# A nanobody against a bacterial nucleotidyl transferase domain protein

The surface this nanobody covered was mostly helical: a patch of leucines and isoleucines, bordered by glutamines and several acidic side chains. It belonged to a bacterial polymerase nucleotidyl transferase domain-containing protein.

Target sequence: MKNRYDRFLTDKERKGLQLFSHQLRQLLGDELQEIELFGSKVRGDSDQESDIDILIIVKSKDWRIHEEICGLAADINLDYDCNISPVIYSQEEYGKNRYFRTLFIQYIEREGIPL

Starting nanobody sequence: EVQLQASGGGLVQAGGSLRLSCAASGRTFSLGFRAWFRQAPGKEREFVTAIIGFAGTTSYTDSVKGRFTISRDNAKNTVYLEMNSLKPEDTAVYYCATARYADIDTIRLEENYKYWGQGTQVTVSS

The predicted pose of the binder on its target:
């Protein structure tokens, strides 16, 4: 089955996103629990300036992991002319804060695509 | 931008030990693919070992397995190479390097490393 989000990404965005996903797995190993694309690039209502919204769930509540993910996104955004926008949760944060972010969870359940 | 400072080289007798350090300055953890290479006189630069990202996965060339240990202190942004049971054939300039992007399948290829330290001389006498 053809990935529906490929049609809404430029060549540079597709390559940048593939690199981002690969790099997260290399750098985080077992800390990385989930990585999913969501938002306008999945729905098909994006334009050239739209963000590539990525949900990332990690095991640990560690600020260094957050910094590593954000730094990687920034590097790829510069190199590939992308707007990767990571939304990062620990497993604990995702579970405990679900109530306050019910709309976001609904968006993820409706449209999130595992990477 | 990343700058790497390698230190800790010196002259040791065979069977001795040495600890190299490589301090990095710069802000991006996406460059967390940290490696040591070495170049003996008249030879091409060769991969020694690497440590990868937050997970801390390590890889070693066969000739140093069991004798060398790579480790990391993330708070100091520094990697270390503990060299034990040193042999005269370990004599080389040791370079630390970091990759722009990690790729475990090409970890040993020096062309994948963008930032290089100056090198530190290790000399092992018989």
């Amino acid at each position: 089955m053809k990935n529906r989000y490929d049609r809404f990404l430029t060549d540079k965005e597709r390559k940048g996103l593939q690199l981002f996903s690969h790099q997260l797995r290399q750098l985080l190993g077992d800390e990385l629990q989930e990585i999913e694309l969501f938002g306008s690039k999945v729905r098909g209502d994006s334009d050239q300036e739209s963000d590539i919204d990525i949900l990332i769930i990690v095991k640990s509540k560690d600020w260094r992991i957050h910094e590593e993910i954000c730094g990687l996104a920034a590097d790829i955004n510069l190199d590939y002319d992308c707007n990767i926008s990571p939304v990062i949760y620990s497993q604990e944060e995702y579970g405990k804060n679900r109530y306050f972010r019910t709309l976001f969870i609904q968006y993820i359940e409706r449209e999130g695509i595992p990477l | 931008e990343v700058q790497l400072q390698a230190s800790g080289g010196g002259l040791v007798q065979a069977g001795g030990s040495l600890r190299l350090s490589c301090a990095a300055s710069g802000r991006t953890f996406s460059l967390g693919f940290r490696a040591w290479f070495r170049q003996a006189p008249g030879k091409e630069r060769e991969f020694v070992t690497a440590i990868i990202g937050f997970a801390g996965t390590t890889s070693y060339t066969d000739s140093v397995k069991g004798r060398f240990t790579i480790s990391r202190d993330n708070a100091k942004n520094t990697v270390y190479l503990e060299m034990n049971s040193l042999k005269p054939e370990d004599t080389a300039v040791y370079y630390c390097a970091t990759a722009r992007y990690a790729d475990i399948d090409t970890i040993r290829l020096e062309e994948n490393y963008k930032y290089w330290g100056q090198g530190t001389q290790v000399t092992v006498s018989s």

Numbering is sequential along each chain and follows no antibody scheme. Every structure and binding outcome here was computed, and none was measured.

In the starting model, Y101 of the binder's CDR3 lay against target L19, Q23, L72, D75 and I76, while its neighbour R100 formed a salt bridge with target D79. The backbones of binder A102 and I104 hydrogen-bonded to target Q23 and Q26, respectively. CDR2 contributed F54, and R27 in CDR1 paired with target E67. Each mutant was made from the best design so far, called the working design.

## D103S

As a result of D103S, predicted affinity was neither gained nor lost. Aspartate and serine at this CDR3 position both only grazed target H22 and Q26, suggesting that the charge contributed little. Binder I104 lost its packing on target Q26 at no evident cost.

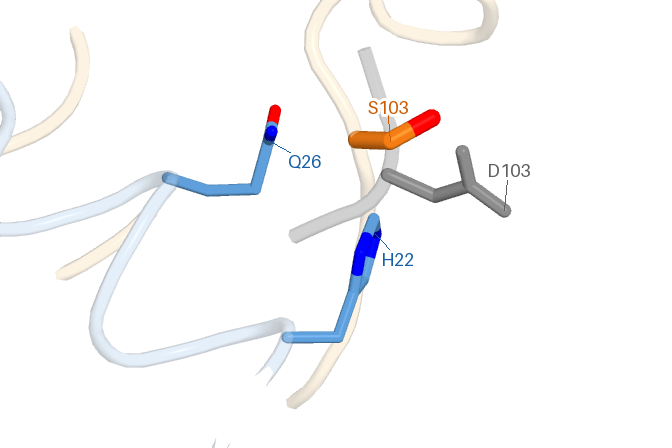
D103S beside target H22 and Q26, with the old side chain gray, the new one orange and target residues blue. In every panel, a dashed line is a polar contact in that particular model; a bond that most other predictions lack is treated as absent in the text.

## I52E

After I52E, the binder showed a large loss in predicted affinity. I52, in CDR2, had only brushed target Q26, yet the mutant could not be placed with confidence. A charge may have been poorly tolerated so near the target's hydrophobic patch.

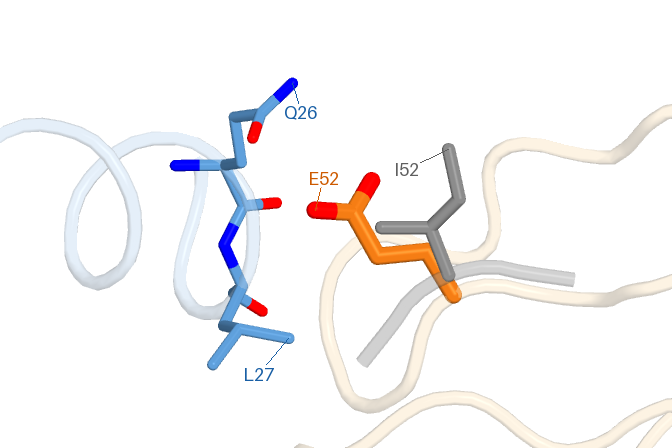
I52E with target Q26 and L27.

## F54L

For the F54L mutant, computed affinity improved. Leucine kept the main-chain hydrogen bond with target L27 and the packing against E31, but gave up the ring's contacts with D62 and I65. It may have fitted more easily, although the contacts alone did not explain the gain. This became the working design.

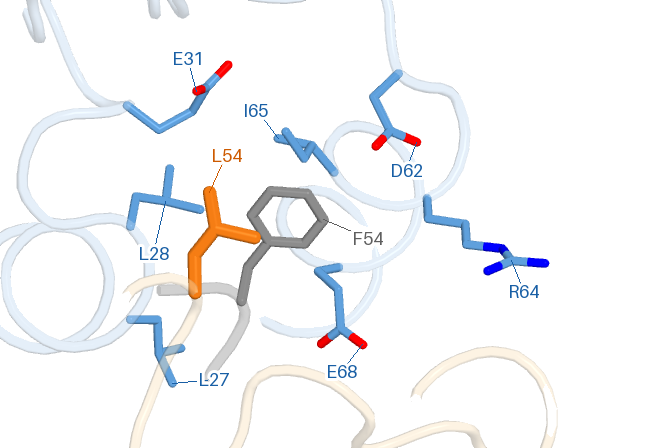
F54L among target L27, E31, D62 and I65.

## F29L and G32S

The binder with F29L and G32S was predicted to match the working design. In CDR1, residue 29 still only skimmed target E68, and S32 added a glancing contact with E68 to the one glycine had made with L27. Hydrogen bonds from binder R27 to target G71 and from binder S30 to target E68 were lost. Neither replacement was kept.

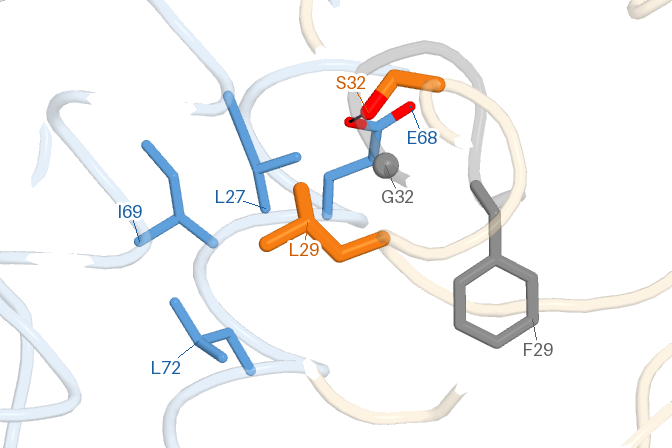
F29L and G32S near target L27 and E68, with the old binder laid onto the new pose.

## D103F

With D103F, much of the predicted affinity was lost. The aspartate had made only marginal contact with target Q26, but phenylalanine left no reliable pose. Since serine had been tolerated, the large nonpolar ring was a likelier cause than the missing charge.

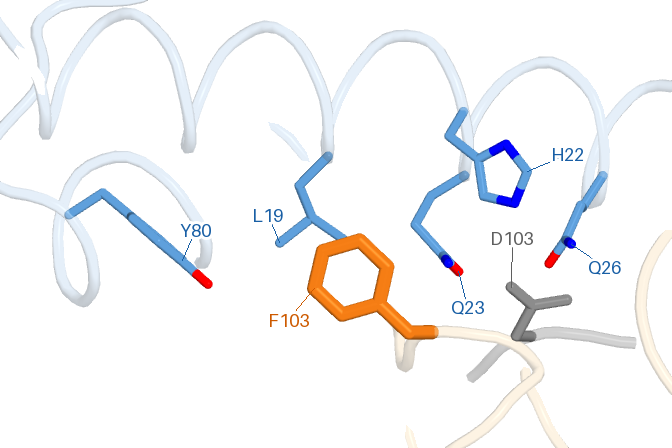
D103F with target H22, Q23 and Q26.

## F29L and A102V

After F29L and A102V, the binder showed a gain in modelled affinity. L29 remained at the fringe of target E68. V102 preserved alanine's backbone hydrogen bonds to target Q23 and Q26 and added packing against Q26 and L27. Valine's extra methyl groups offered a plausible explanation, though neither replacement was tested alone. Both entered the working design.

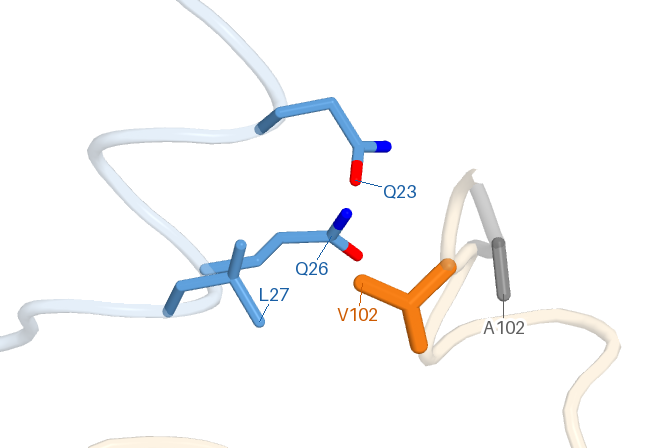
A102V against target Q23, Q26 and L27.

## I104L

For the I104L mutant, predicted affinity held steady. Both isomers rested on target Q26 and hydrogen-bonded to it through the backbone, so the position of the branch seemed unimportant. Isoleucine stayed.

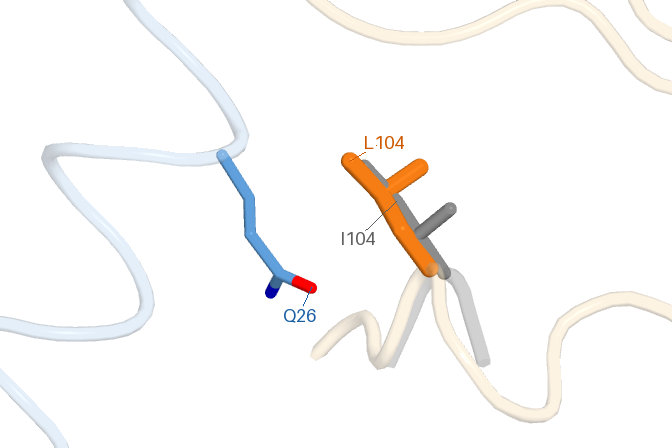
I104L beside target Q26.

## L54M and Y101F

The binder with L54M and Y101F was predicted to underperform the working design. M54 kept the main-chain bond to target L27 but moved its packing from E31 to L28 and I65. F101 retained the ring's packing but, lacking a hydroxyl, lost the hydrogen bonds to target D79 and the backbone of D75. That loss was a likely cause, although methionine could have contributed.

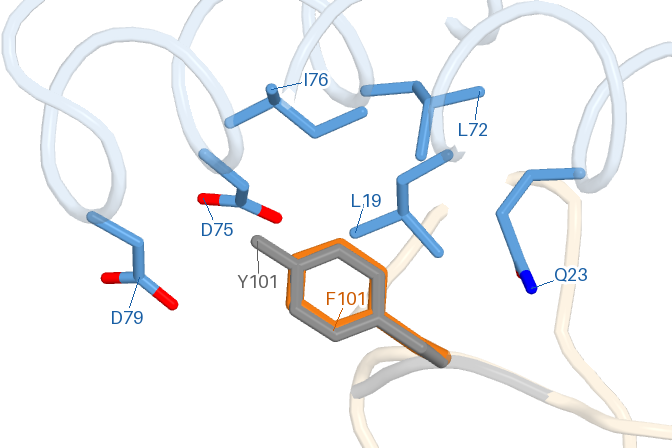
Y101F among target L19, Q23, L72, D75, I76 and D79.

## R27M and L54G

As a result of R27M and L54G, computed affinity fell sharply. Binder R27, by now paired with target D75, gave way to a methionine with no stable contact. G54 lost the bond to target L27 and the packing on E31, and its backbone bonded to E68 instead. The pose shifted, and binder L31 no longer packed against target E68. Two anchors had apparently gone at once, and their effects could not be separated.

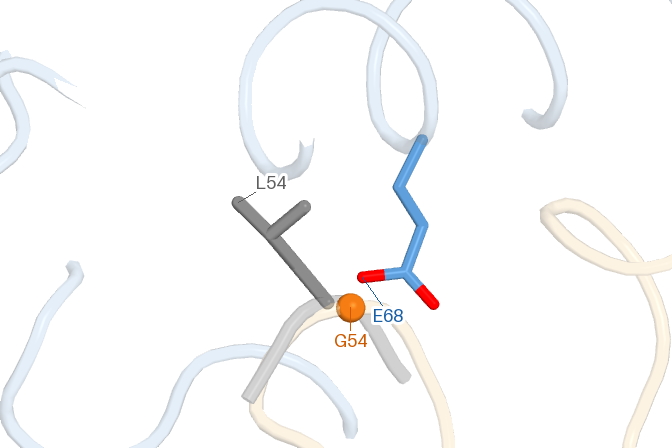
L54G near target E68, with the old binder laid onto the new pose.

## V102H

After V102H, predicted affinity dropped far below that of the working design. Valine had nestled against target Q26 and L27, whereas histidine yielded no trustworthy complex. With the backbone held close by target Q23 and Q26, there was probably little room for a polar ring.

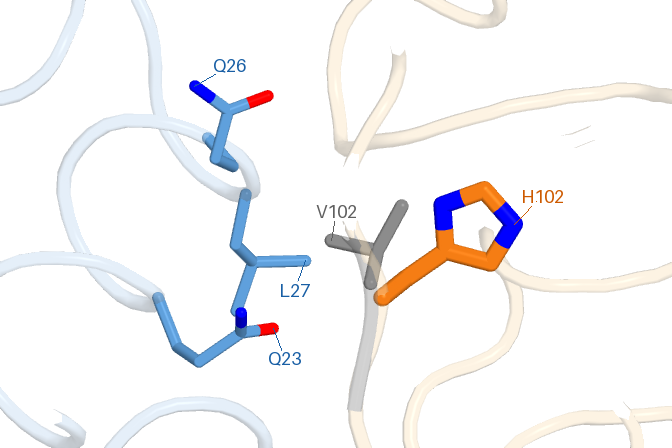
V102H with target Q23, Q26 and L27.

## L54Y

For the L54Y mutant, modelled affinity was about unchanged. Tyrosine kept leucine's contacts, added packing on target D62 and I65, and hydrogen-bonded to D62 and, through its backbone, to E68. Binder A55 also engaged target L27 and L28. The site could evidently hold a ring, but the extra contacts brought no advantage, and leucine stayed.

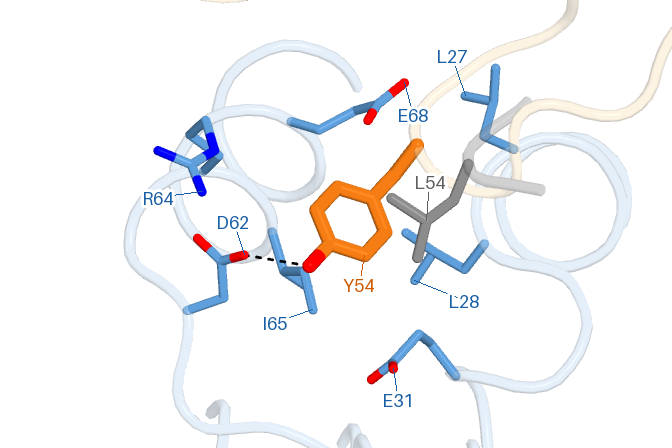
L54Y among target L27, E31, D62, I65 and E68.

## L31Y and D103E

The binder with L31Y and D103E fell far short of the working design in predicted affinity. Binder L31 had packed against target L27 and E68, whereas tyrosine only grazed E68. E103 gained a hydrogen bond to target H22, but binder V102 lost its packing on target L27. Poorer coverage of that leucine may have been responsible, though neither replacement could be singled out.

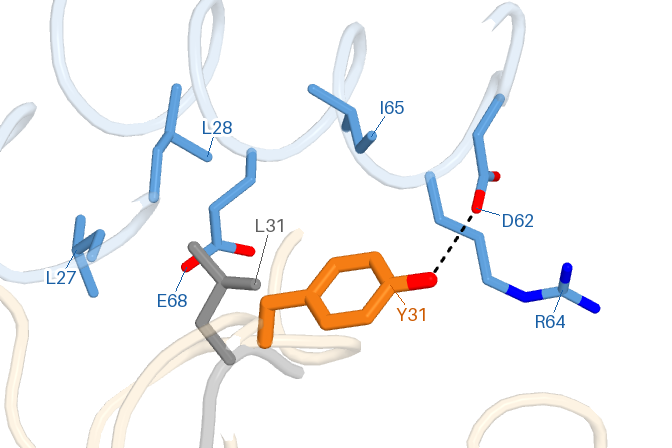
L31Y with target L27, I65 and E68.

## I52H

I52H brought a large loss of computed affinity. Where isoleucine had only brushed target Q26 and L27, histidine hydrogen-bonded to their backbones and pressed on L27, and binder L31 gained contact with target I65. However, binder L54 lost its bond to target L27, while binder V102 lost its bond to target Q26 and I104 its packing there. The new contacts seemed to displace more valuable ones.

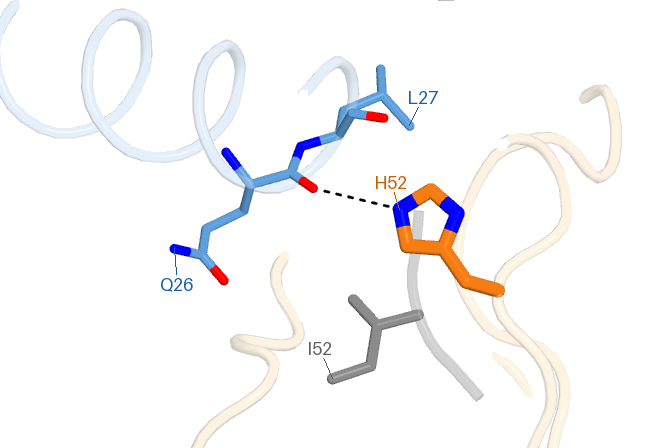
I52H beside target Q26 and L27.

## T28N

After T28N, predicted affinity was on a par with the working design. Both small polar residues lay at the rim, scarcely reaching target E68, and threonine stayed.

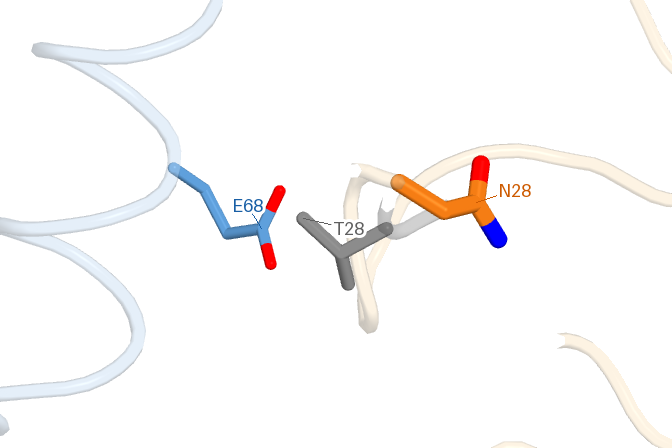
T28N near target E68.

## Y101N and I104Q

For the mutant with Y101N and I104Q, predicted affinity declined steeply. No dependable pose emerged. Asparagine was presumably too short and polar to replace tyrosine against target L19, L72 and I76, while glutamine removed an aliphatic side chain from beside target Q26. Either or both could have mattered.

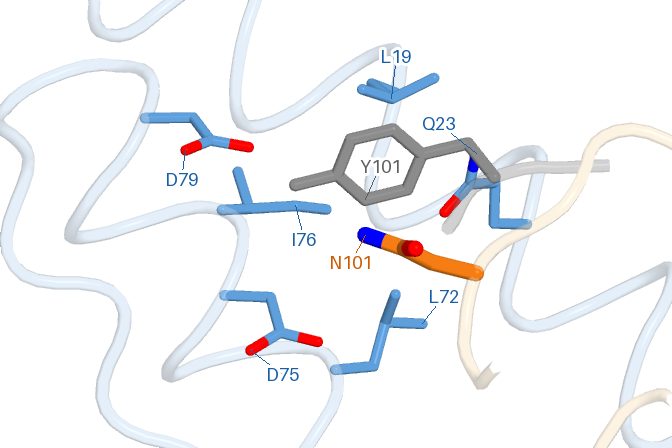
Y101N with target L19, Q23, L72, D75, I76 and D79.

## A99M

The binder with A99M was predicted to outbind the working design. Neither residue made a lasting contact with the target, so the contacts did not explain the gain. Methionine may have supported CDR3 from within. It was carried forward.

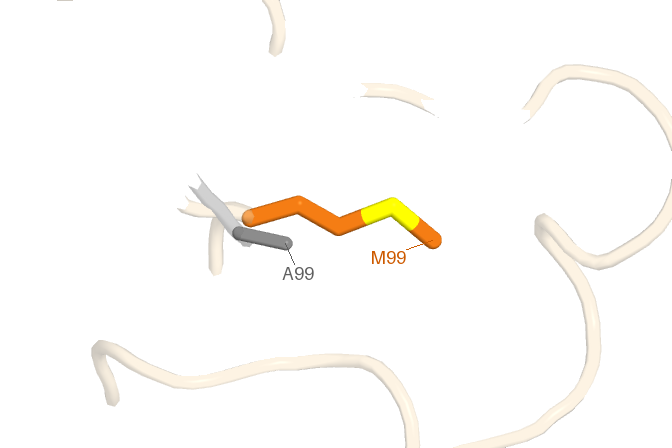
A99M, with no target residue close enough to be drawn.

## D103S in the M99 background

With D103S in this background, predicted affinity neither rose nor fell appreciably. Residue 103 still only skimmed target Q26, and binder R100 lost a salt bridge to target D75 without apparent penalty. Aspartate stayed.

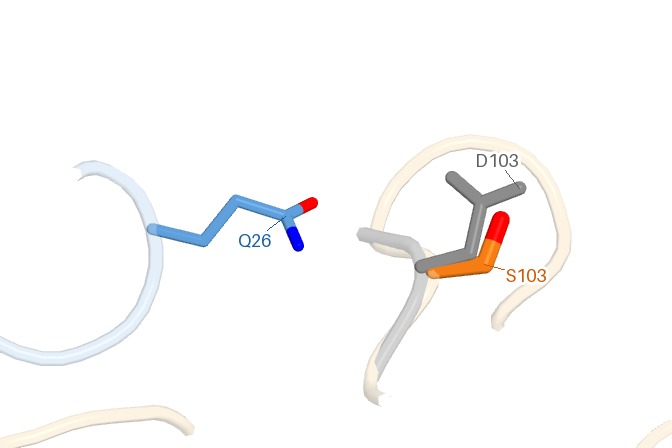
D103S beside target Q26.

## L54F and V102A

After L54F and V102A, the binder showed a loss in modelled affinity. Both restored starting residues kept the same partners: target L27, L28, E31 and I65 for residue 54, and target Q23, Q26 and L27 for residue 102. Only the packing of binder S30 on target L27 disappeared. The contacts explained little, but the result agreed with the earlier gains.

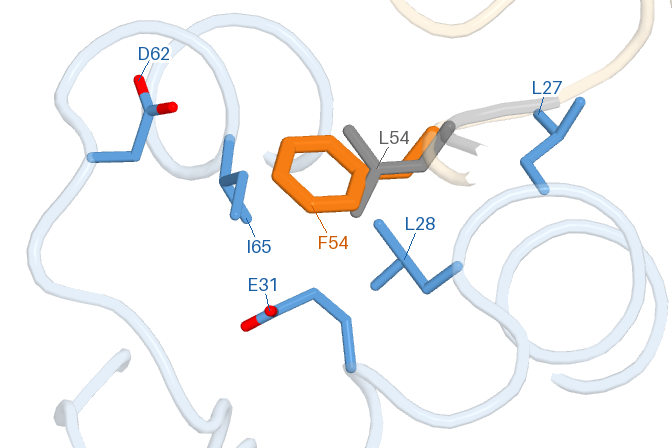
L54F among target L27, L28, E31, D62 and I65.

## The design with F29L, F54L, A99M and A102V

The best design carried these four replacements. It was predicted to bind far better than the starting nanobody, with moderate confidence in the modelled interface.

Final sequence: EVQLQASGGGLVQAGGSLRLSCAASGRTLSLGFRAWFRQAPGKEREFVTAIIGLAGTTSYTDSVKGRFTISRDNAKNTVYLEMNSLKPEDTAVYYCATMRYVDIDTIRLEENYKYWGQGTQVTVSS

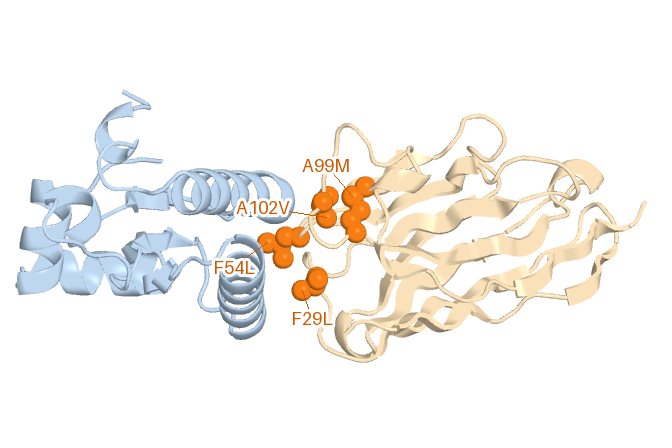
The final complex, with the target pale blue, the binder pale orange and side chains that differ from the start as orange spheres.

The predictions favored a tyrosine at binder position 101, with its ring on target L19, L72 and I76 and its hydroxyl available to D79. Arginines at binder positions 27 and 100 complemented the acidic D75 and D79. Backbone hydrogen bonds from binder 54, 102 and 104 held target L27, Q23 and Q26, while those from binder 30 and 31 held target E68.

Around these bonds, the predictions favored modest aliphatic side chains on the binder: leucine at 31, isoleucine at 52, valine at 102, isoleucine or leucine at 104, and leucine at 54, where tyrosine did about as well. Methionine was preferred at 99, away from the target. The changes to avoid were glutamate or histidine at 52, histidine at 102 and phenylalanine at 103, along with any new contact made at the expense of the backbone bonds to target Q26 and L27.